Client: The target is glucose-specific phosphotransferase enzyme IIA component Crr, from Bacillota.

Target sequence: MFNIFKKKKYVDIYSPINGRLLKIEDVPDPVFSQKMVGDGVALEPTEGIVYSPVNGTLIQLFPTKHALGIKTEEGLEILIHIGMDTVEMKGNGFESFVSEGEKVKVGDKLIKFDMELVKKEHPLTSPIIITNMDIVDKIVKEPDGEEVKAGNTKVMRVYLK

Starting minibinder: SKLTREELEKKVEKDLKELEEIKMDVIDRGEITEEEKKKIAKIIKGFKNKEKIEKLVKFAFEKWLIAMTAIQFLVTTDYLNELEKV

Predicted complex (target, then binder):
């Protein structure tokens, strides 16, 4: 018996980074641009701070802090990757404000990264990817090219099966 | 076939630590070894994301840095989902 009082199942994903929105297909790495990990969007940062795009739990903070994962209460598994190939920096220029297992809310500060240091050798393009697409019905994405404000601009609405 | 929650938690801790070491070695060396592939294959046996991870391992020959980050996240999510069932 379906519960007819349940809200239509979707999750709004806010921009995690102040910057400009890009299509995932335009990310300069085929792991992301070919959607090998999942579907999403990307940001070109104008500011070196990552904020939480959703309410959920920080299920992974990579030791190098170049990436992190959040799981929402609805079960979405979200990977945020800062720049391209930035694991190679071995944490240099990255600082975290949260720990694995912490609950997070939209707009919470998660990571600060040194944009000048990163861009010396790495693109700043930073994907946000939903990895468990098997629970997703469809994603409505904001048009690329828009300037977005972290924690404020909705970049994706993810409808659940 | 059936681990207790405590046994599964110990297995998860061990396997995630081993994967982190493999990831860092692959990143530093610029390639993945056959021994490392076998270790990953053992870890992911029965995972929901097994096929996706296998594709990333094959691709890692050409693009190690992001592929290994993705593999580590997928292993983490598979194990967290297994822990929920126990």
């Amino acid at each position: 018996m379906f519960n007819i009082f349940k809200k239509k199942k979707y999750v709004d994903i806010y921009s995690p980074i102040n910057g400009r929105l890009l299509k995932i297909e335009d990310v300069p790495d085929p792991v992301f641009s070919q959607k090998m990990v999942g579907d999403g969007v990307a940001l070109e940062p104008t500011e070196g701070i990552v904020y939480s795009p959703v309410n959920g739990t920080l299920i992974q903070l990579f030791p190098t802090k170049h990436a992190l994962g959040i799981k929402t209460e609805e079960g979405l598994e979200i990977l945020i990757h800062i720049g391209m190939d930035t694991v190679e920096m071995k944490g240099n220029g990255f600082e975290s404000f949260v720990s694995e297992g912490e609950k997070v809310k939209v707009g919470d500060k998660l990571i600060k990264f040194d944009m000048e240091l990163v861009k010396k050798e790495h693109p700043l393009t930073s994907p946000i990817i939903i990895t468990n697409m098997d629970i997703v019905d469809k994603i409505v994405k904001e048009p690329d090219g828009e300037e977005v404000k972290a924690g404020n601009t909705k970049v994706m609405r993810v409808y659940l099966k | 076939s059936k681990l207790t929650r405590e046994e599964l938690e110990k297995k998860v801790e061990k396997d995630l630590k081993e994967l982190e070491e493999i990831k860092m070695d692959v990143i530093d060396r610029g390639e993945i070894t056959e021994e490392e592939k076998k270790k990953i294959a053992k870890i992911i046996k029965g995972f929901k994301n097994k096929e996706k991870i296998e594709k990333l391992v094959k691709f890692a020959f050409e693009k190690w840095l992001i592929a290994m980050t993705a593999i580590q996240f997928l292993v983490t999510t598979d194990y967290l989902n297994e822990l929920e069932k126990v």

Consultant: None of these binders has been made or assayed, so structures and outcomes alike are predictions.

Client: The first trial puts aspartate in place of the binder's Glu84, which forms a salt bridge with target Lys71. What happens?

Consultant: Predicted affinity is about the same, and the start remains the working design. The shorter aspartate hardly reaches Lys71, suggesting that this bridge contributes little.

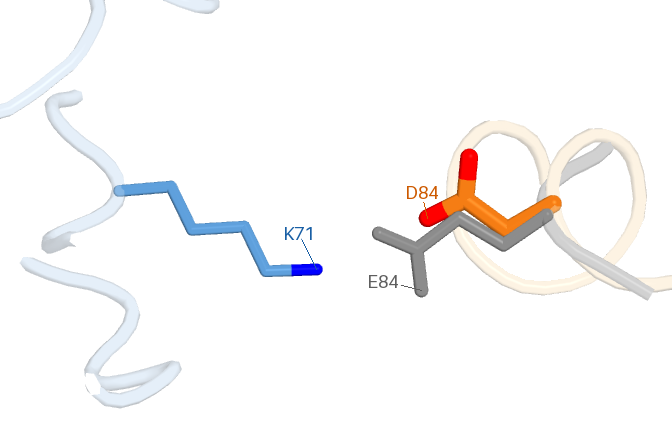
Aspartate in place of Glu84 near target Lys71, with the old side chain gray, the new one orange and target residues blue. Only one of the repeated predictions is pictured each time, with dashes for its possible hydrogen bonds; the text counts only contacts that most of the models share.

Client: What about aspartate in place of Glu20, with isoleucine in place of Gln72? The originals rest against target Pro63 and Phe62, respectively.

Consultant: The modelled interaction gets weaker, so neither is kept. Ile72 still meets Phe62, but Asp20 has no lasting contact, and binder Phe73 loses target Gln60 and Ile78. The lost packing may matter, though neither change can be blamed alone.

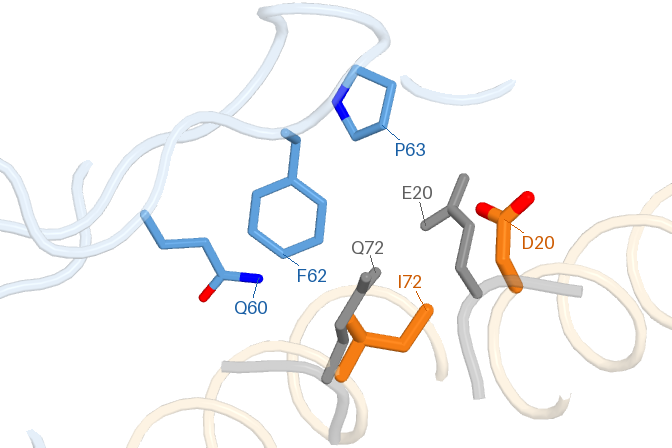
Isoleucine in place of Gln72 and aspartate in place of Glu20, with target Gln60, Phe62 and Pro63.

Client: Next is phenylalanine in place of Glu20, beside target Pro63, plus tryptophan in place of Phe59, which lies against target Pro30, Val31 and Met36. How does that fare?

Consultant: It is a far poorer predicted binder and is set aside. No reliable bound arrangement emerges, so crowding by the larger side chains is only a guess.

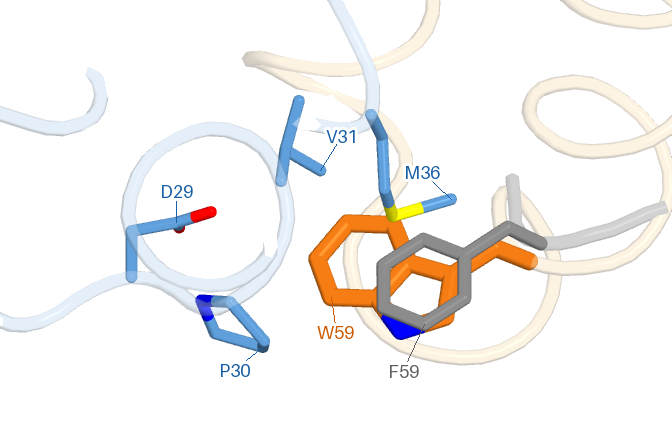
Tryptophan in place of Phe59, with target Asp29, Pro30, Val31 and Met36.

Client: Ile66, on the binder's fourth helix, nestles among target Asp29, Val31, Phe32 and Met84. What does phenylalanine in its place do?

Consultant: Predicted affinity is lower, so isoleucine stays. The ring touches only target Phe32 and His81, and binder Leu65 loses target Asp85. Phenylalanine is probably too bulky to settle where isoleucine sits.

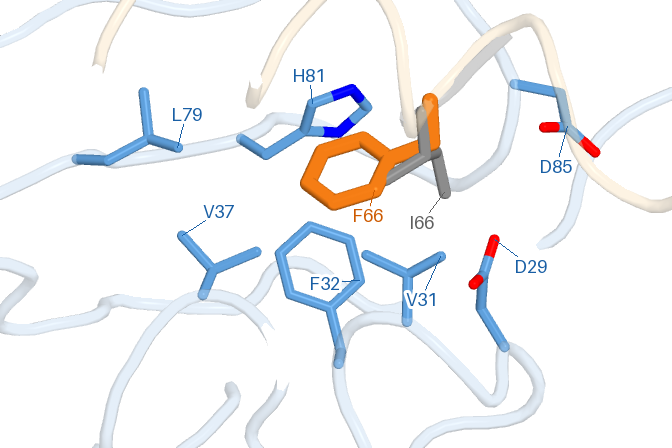
Phenylalanine in place of Ile66, with target Asp29, Val31, Phe32, His81 and Asp85.

Client: And tryptophan in place of Ala70, which touches target Val37 from the same helix?

Consultant: The predicted effect is strongly negative, and alanine is retained. The variant cannot be placed on the target with confidence. The helix likely lies too close to the target here to admit a large ring.

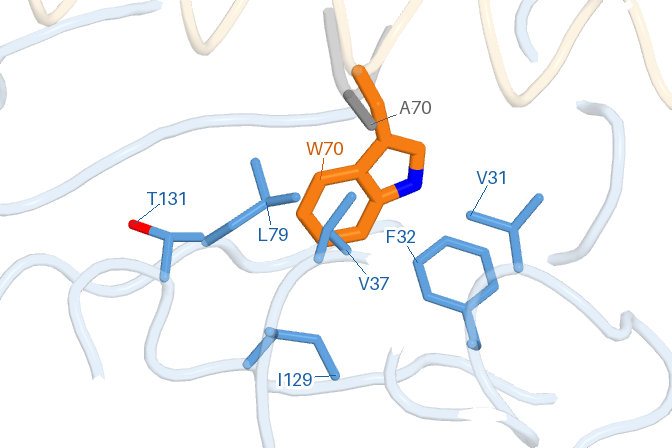
Tryptophan in place of Ala70, with target Val31, Phe32, Val37 and Leu79.

Client: Suppose valine goes in place of Ile27, which meets target Val87 from the first helix, and threonine in place of Ile66, beside target Asp29, Val31, Phe32 and Met84?

Consultant: That is a better predicted binder, and it becomes the working design. Val27 still reaches Val87. Thr66 gives up Met84 but keeps its other neighbours and hydrogen bonds to Asp29. A compact side chain with both methyl and hydroxyl groups plausibly suits this partly greasy, partly acidic patch, but either change could supply the gain.

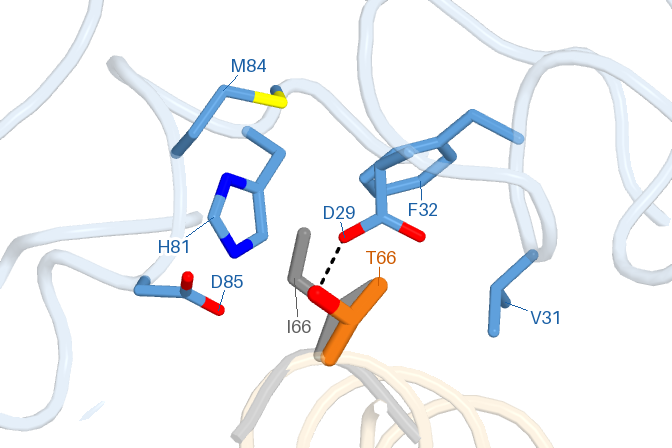
Threonine in place of Ile66, with target Asp29, Val31, Phe32 and Met84.

Client: What follows from isoleucine in place of Thr66, removing that hydroxyl, along with serine in place of Thr77, which leans on target Glu77?

Consultant: The modelled interaction gets much weaker, so both threonines stay. Ile66 regains target Met84 but lacks the hydrogen bond, while Ser77 bonds to Glu77. Binder Phe73 trades target Glu77 for Phe62. These modest shifts do not readily explain so large a drop.

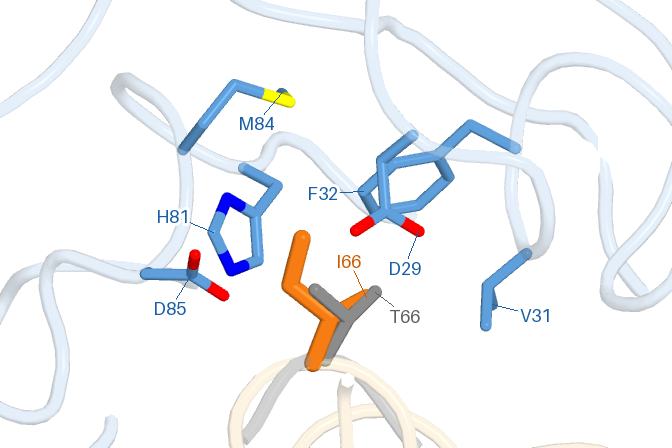
Isoleucine in place of Thr66, with target Asp29, Val31, Phe32 and Met84.

Client: Binder Thr69 sits against target Phe62, His66 and His81, hydrogen bonding to His66. Binder Phe73 covers target Ile59, Gln60, Gly69, Glu77, Ile78, Leu79 and Thr131. What about phenylalanine in place of Thr69 and histidine in place of Phe73?

Consultant: Predicted affinity is far lower, and the pair is dropped. There is no dependable structure to interpret. A ring at binder position 69 would forfeit the hydrogen bond and might crowd its neighbours, but the two effects are not separated.

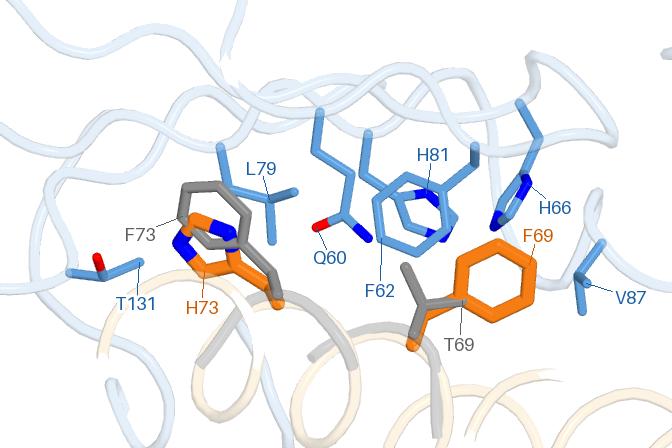
Histidine in place of Phe73 and phenylalanine in place of Thr69, overlaid on the earlier pose with target Phe62, His66, Leu79 and His81.

Client: And arginine alone in place of Phe73, over that same patch of target strands?

Consultant: This is a much poorer predicted binder, so phenylalanine stays. Its placement is again uncertain. Burying a long, charged side chain against a largely nonpolar surface is probably costly.

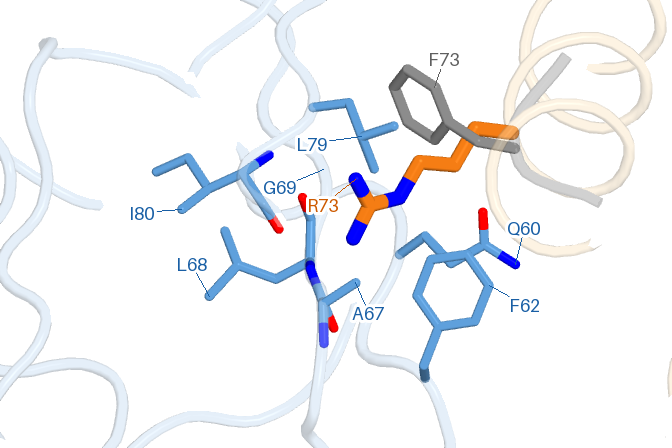
Arginine in place of Phe73, overlaid on the earlier pose with target Gln60, Phe62, Gly69 and Leu79.

Client: Val12, in the binder's first helix, has no consistent contact with the target. What does alanine in its place do?

Consultant: The predicted effect is positive, and Ala12 joins the working design. It makes no lasting contact either, so the interface does not explain the gain.

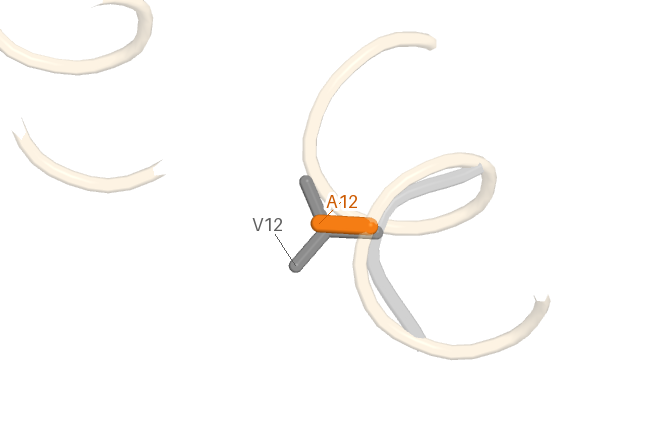
Alanine in place of Val12, with no target residue near enough to show.

Client: How about proline in place of Trp64, which begins the binder's fourth helix and also lacks a regular target partner?

Consultant: The modelled interaction gets stronger, and Pro64 is carried forward. It does not engage the target itself, but binder Thr66 gains a hydrogen bond to target Asp85. Proline often suits the start of a helix and may help position this one.

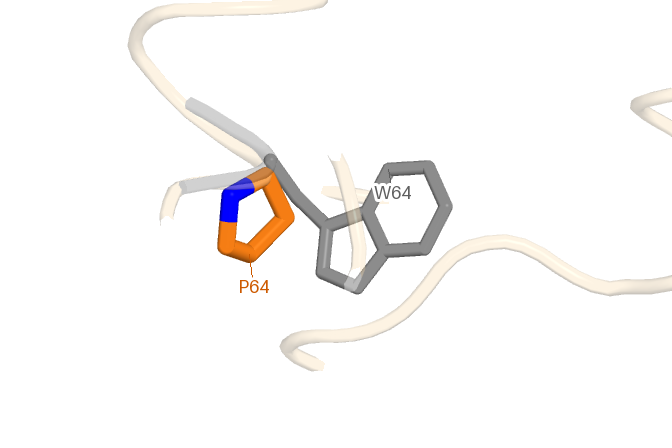
Proline in place of Trp64, with no target residue near enough to show.

Client: Next door, binder Leu65 lies against target Asp85, Val87 and Glu88. What comes of serine in its place?

Consultant: The predicted effect is roughly neutral, so leucine remains. Serine loses Val87 but hydrogen bonds to Glu88, while contacts shift around binder Val27 and Phe73. The polar bond may offset the lost nonpolar contact.

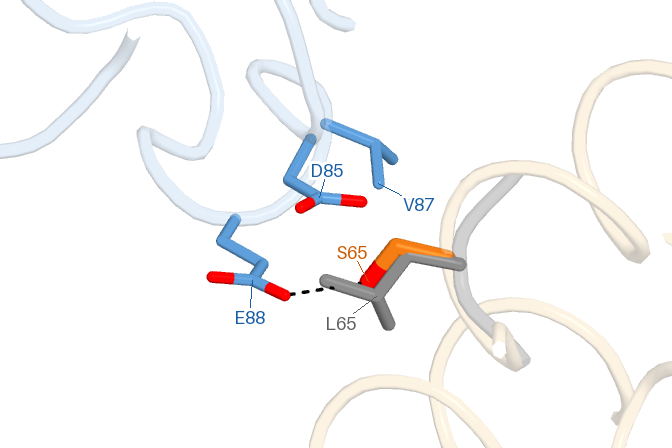
Serine in place of Leu65, with target Asp85, Val87 and Glu88.

Client: What about isoleucine in place of Thr66 by itself, now that the threonine bonds to target Asp29 and Asp85?

Consultant: Predicted affinity is essentially unchanged, and Thr66 stays. Isoleucine loses those bonds but adds contact with target His81 and Met84, while binder Lys63 loses its salt bridge to target Asp85. Packing seems able to compensate for polar bonds here. This casts suspicion on Ser77 in the earlier pairing, although the surrounding design differs.

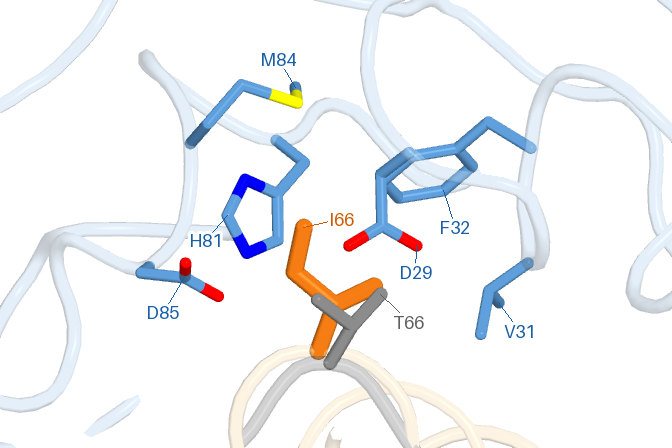
Isoleucine in place of Thr66, with target Asp29, His81, Met84 and Asp85.

Client: And isoleucine in place of Gln72, beside target Phe62, with histidine in place of Phe73, over the target's strands?

Consultant: The modelled interaction holds about level, and neither is adopted. Ile72 keeps Phe62 and makes a backbone hydrogen bond to target Gln60. His73 covers less surface, but touches target Leu79 and bonds to Gln60 and Thr131, which may compensate. Its tolerance here hints that Phe69 is the greater burden in the earlier histidine variant.

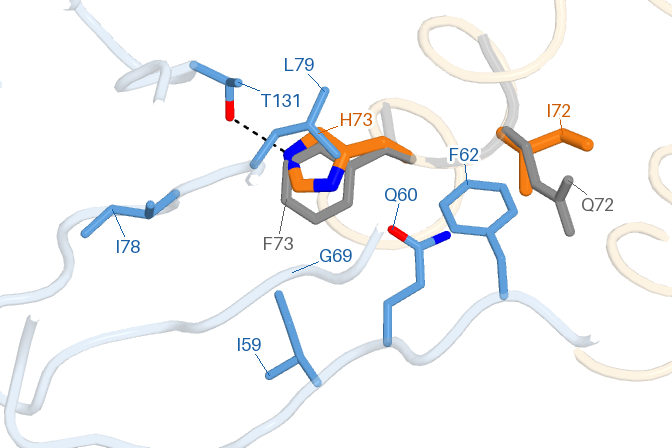
Histidine in place of Phe73 and isoleucine in place of Gln72, with target Gln60, Phe62, Leu79 and Thr131.

Client: What happens with arginine in place of Phe59, which meets target Pro30, Val31 and Met36 from the third helix?

Consultant: It is a comparable predicted binder, so Phe59 is kept. Arginine retains Met36 and exchanges the other contacts for a hydrogen bond to target Gln34, while binder Phe73 loses some packing. Arginine's long stem may partly stand in for the ring.

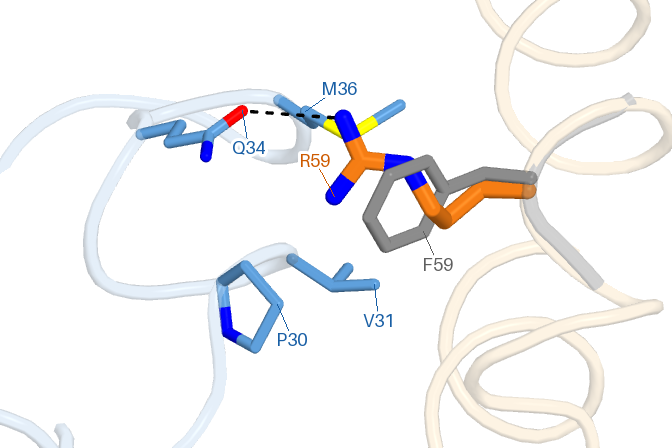
Arginine in place of Phe59, with target Pro30, Val31, Gln34 and Met36.

Client: Which design ranks best overall?

Consultant: The working design, with alanine in place of Val12, valine in place of Ile27, proline in place of Trp64 and threonine in place of Ile66. Its predicted affinity is far higher than the start's, and its interface is confidently modelled.

Final sequence: SKLTREELEKKAEKDLKELEEIKMDVVDRGEITEEEKKKIAKIIKGFKNKEKIEKLVKFAFEKPLTAMTAIQFLVTTDYLNELEKV

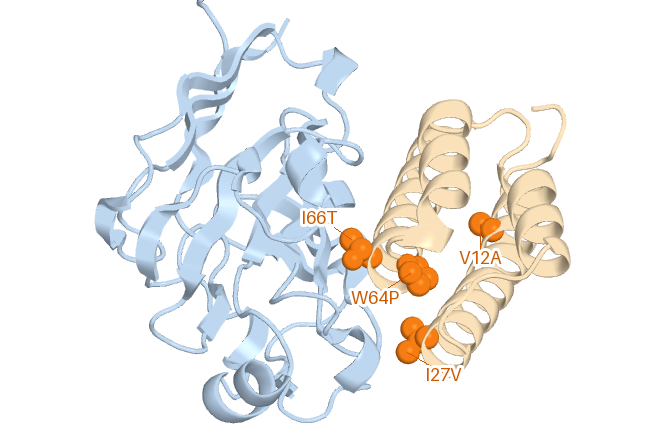
The final complex, with the target pale blue, the binder pale orange and side chains that differ from the start as orange spheres.

Client: So what does this target want from a binder?

Consultant: The predictions favor a closely fitting fourth helix. That means threonine or isoleucine at 66 beside target Asp29, Val31 and Phe32, threonine at 69 bonding to target His66, and a small residue at 70 against target Val37. Position 73 suits a ring over the target's strands: phenylalanine, or histidine when paired with Ile72. Away from the contacts, they favor Pro64 and Ala12.

Binder positions 59, 65 and 84 appear more forgiving, accepting arginine, serine and aspartate, respectively. Salt bridges from binder Asp28, Lys48 and Lys63 also line the modelled interface, though no trial isolates their value.

The predictions argue against large rings at binder positions 66 and 70, and against arginine at 73. They also disfavor Asp20 with Ile72, Phe20 with Trp59, Ile66 with Ser77, and Phe69 with His73, each judged only as a pair.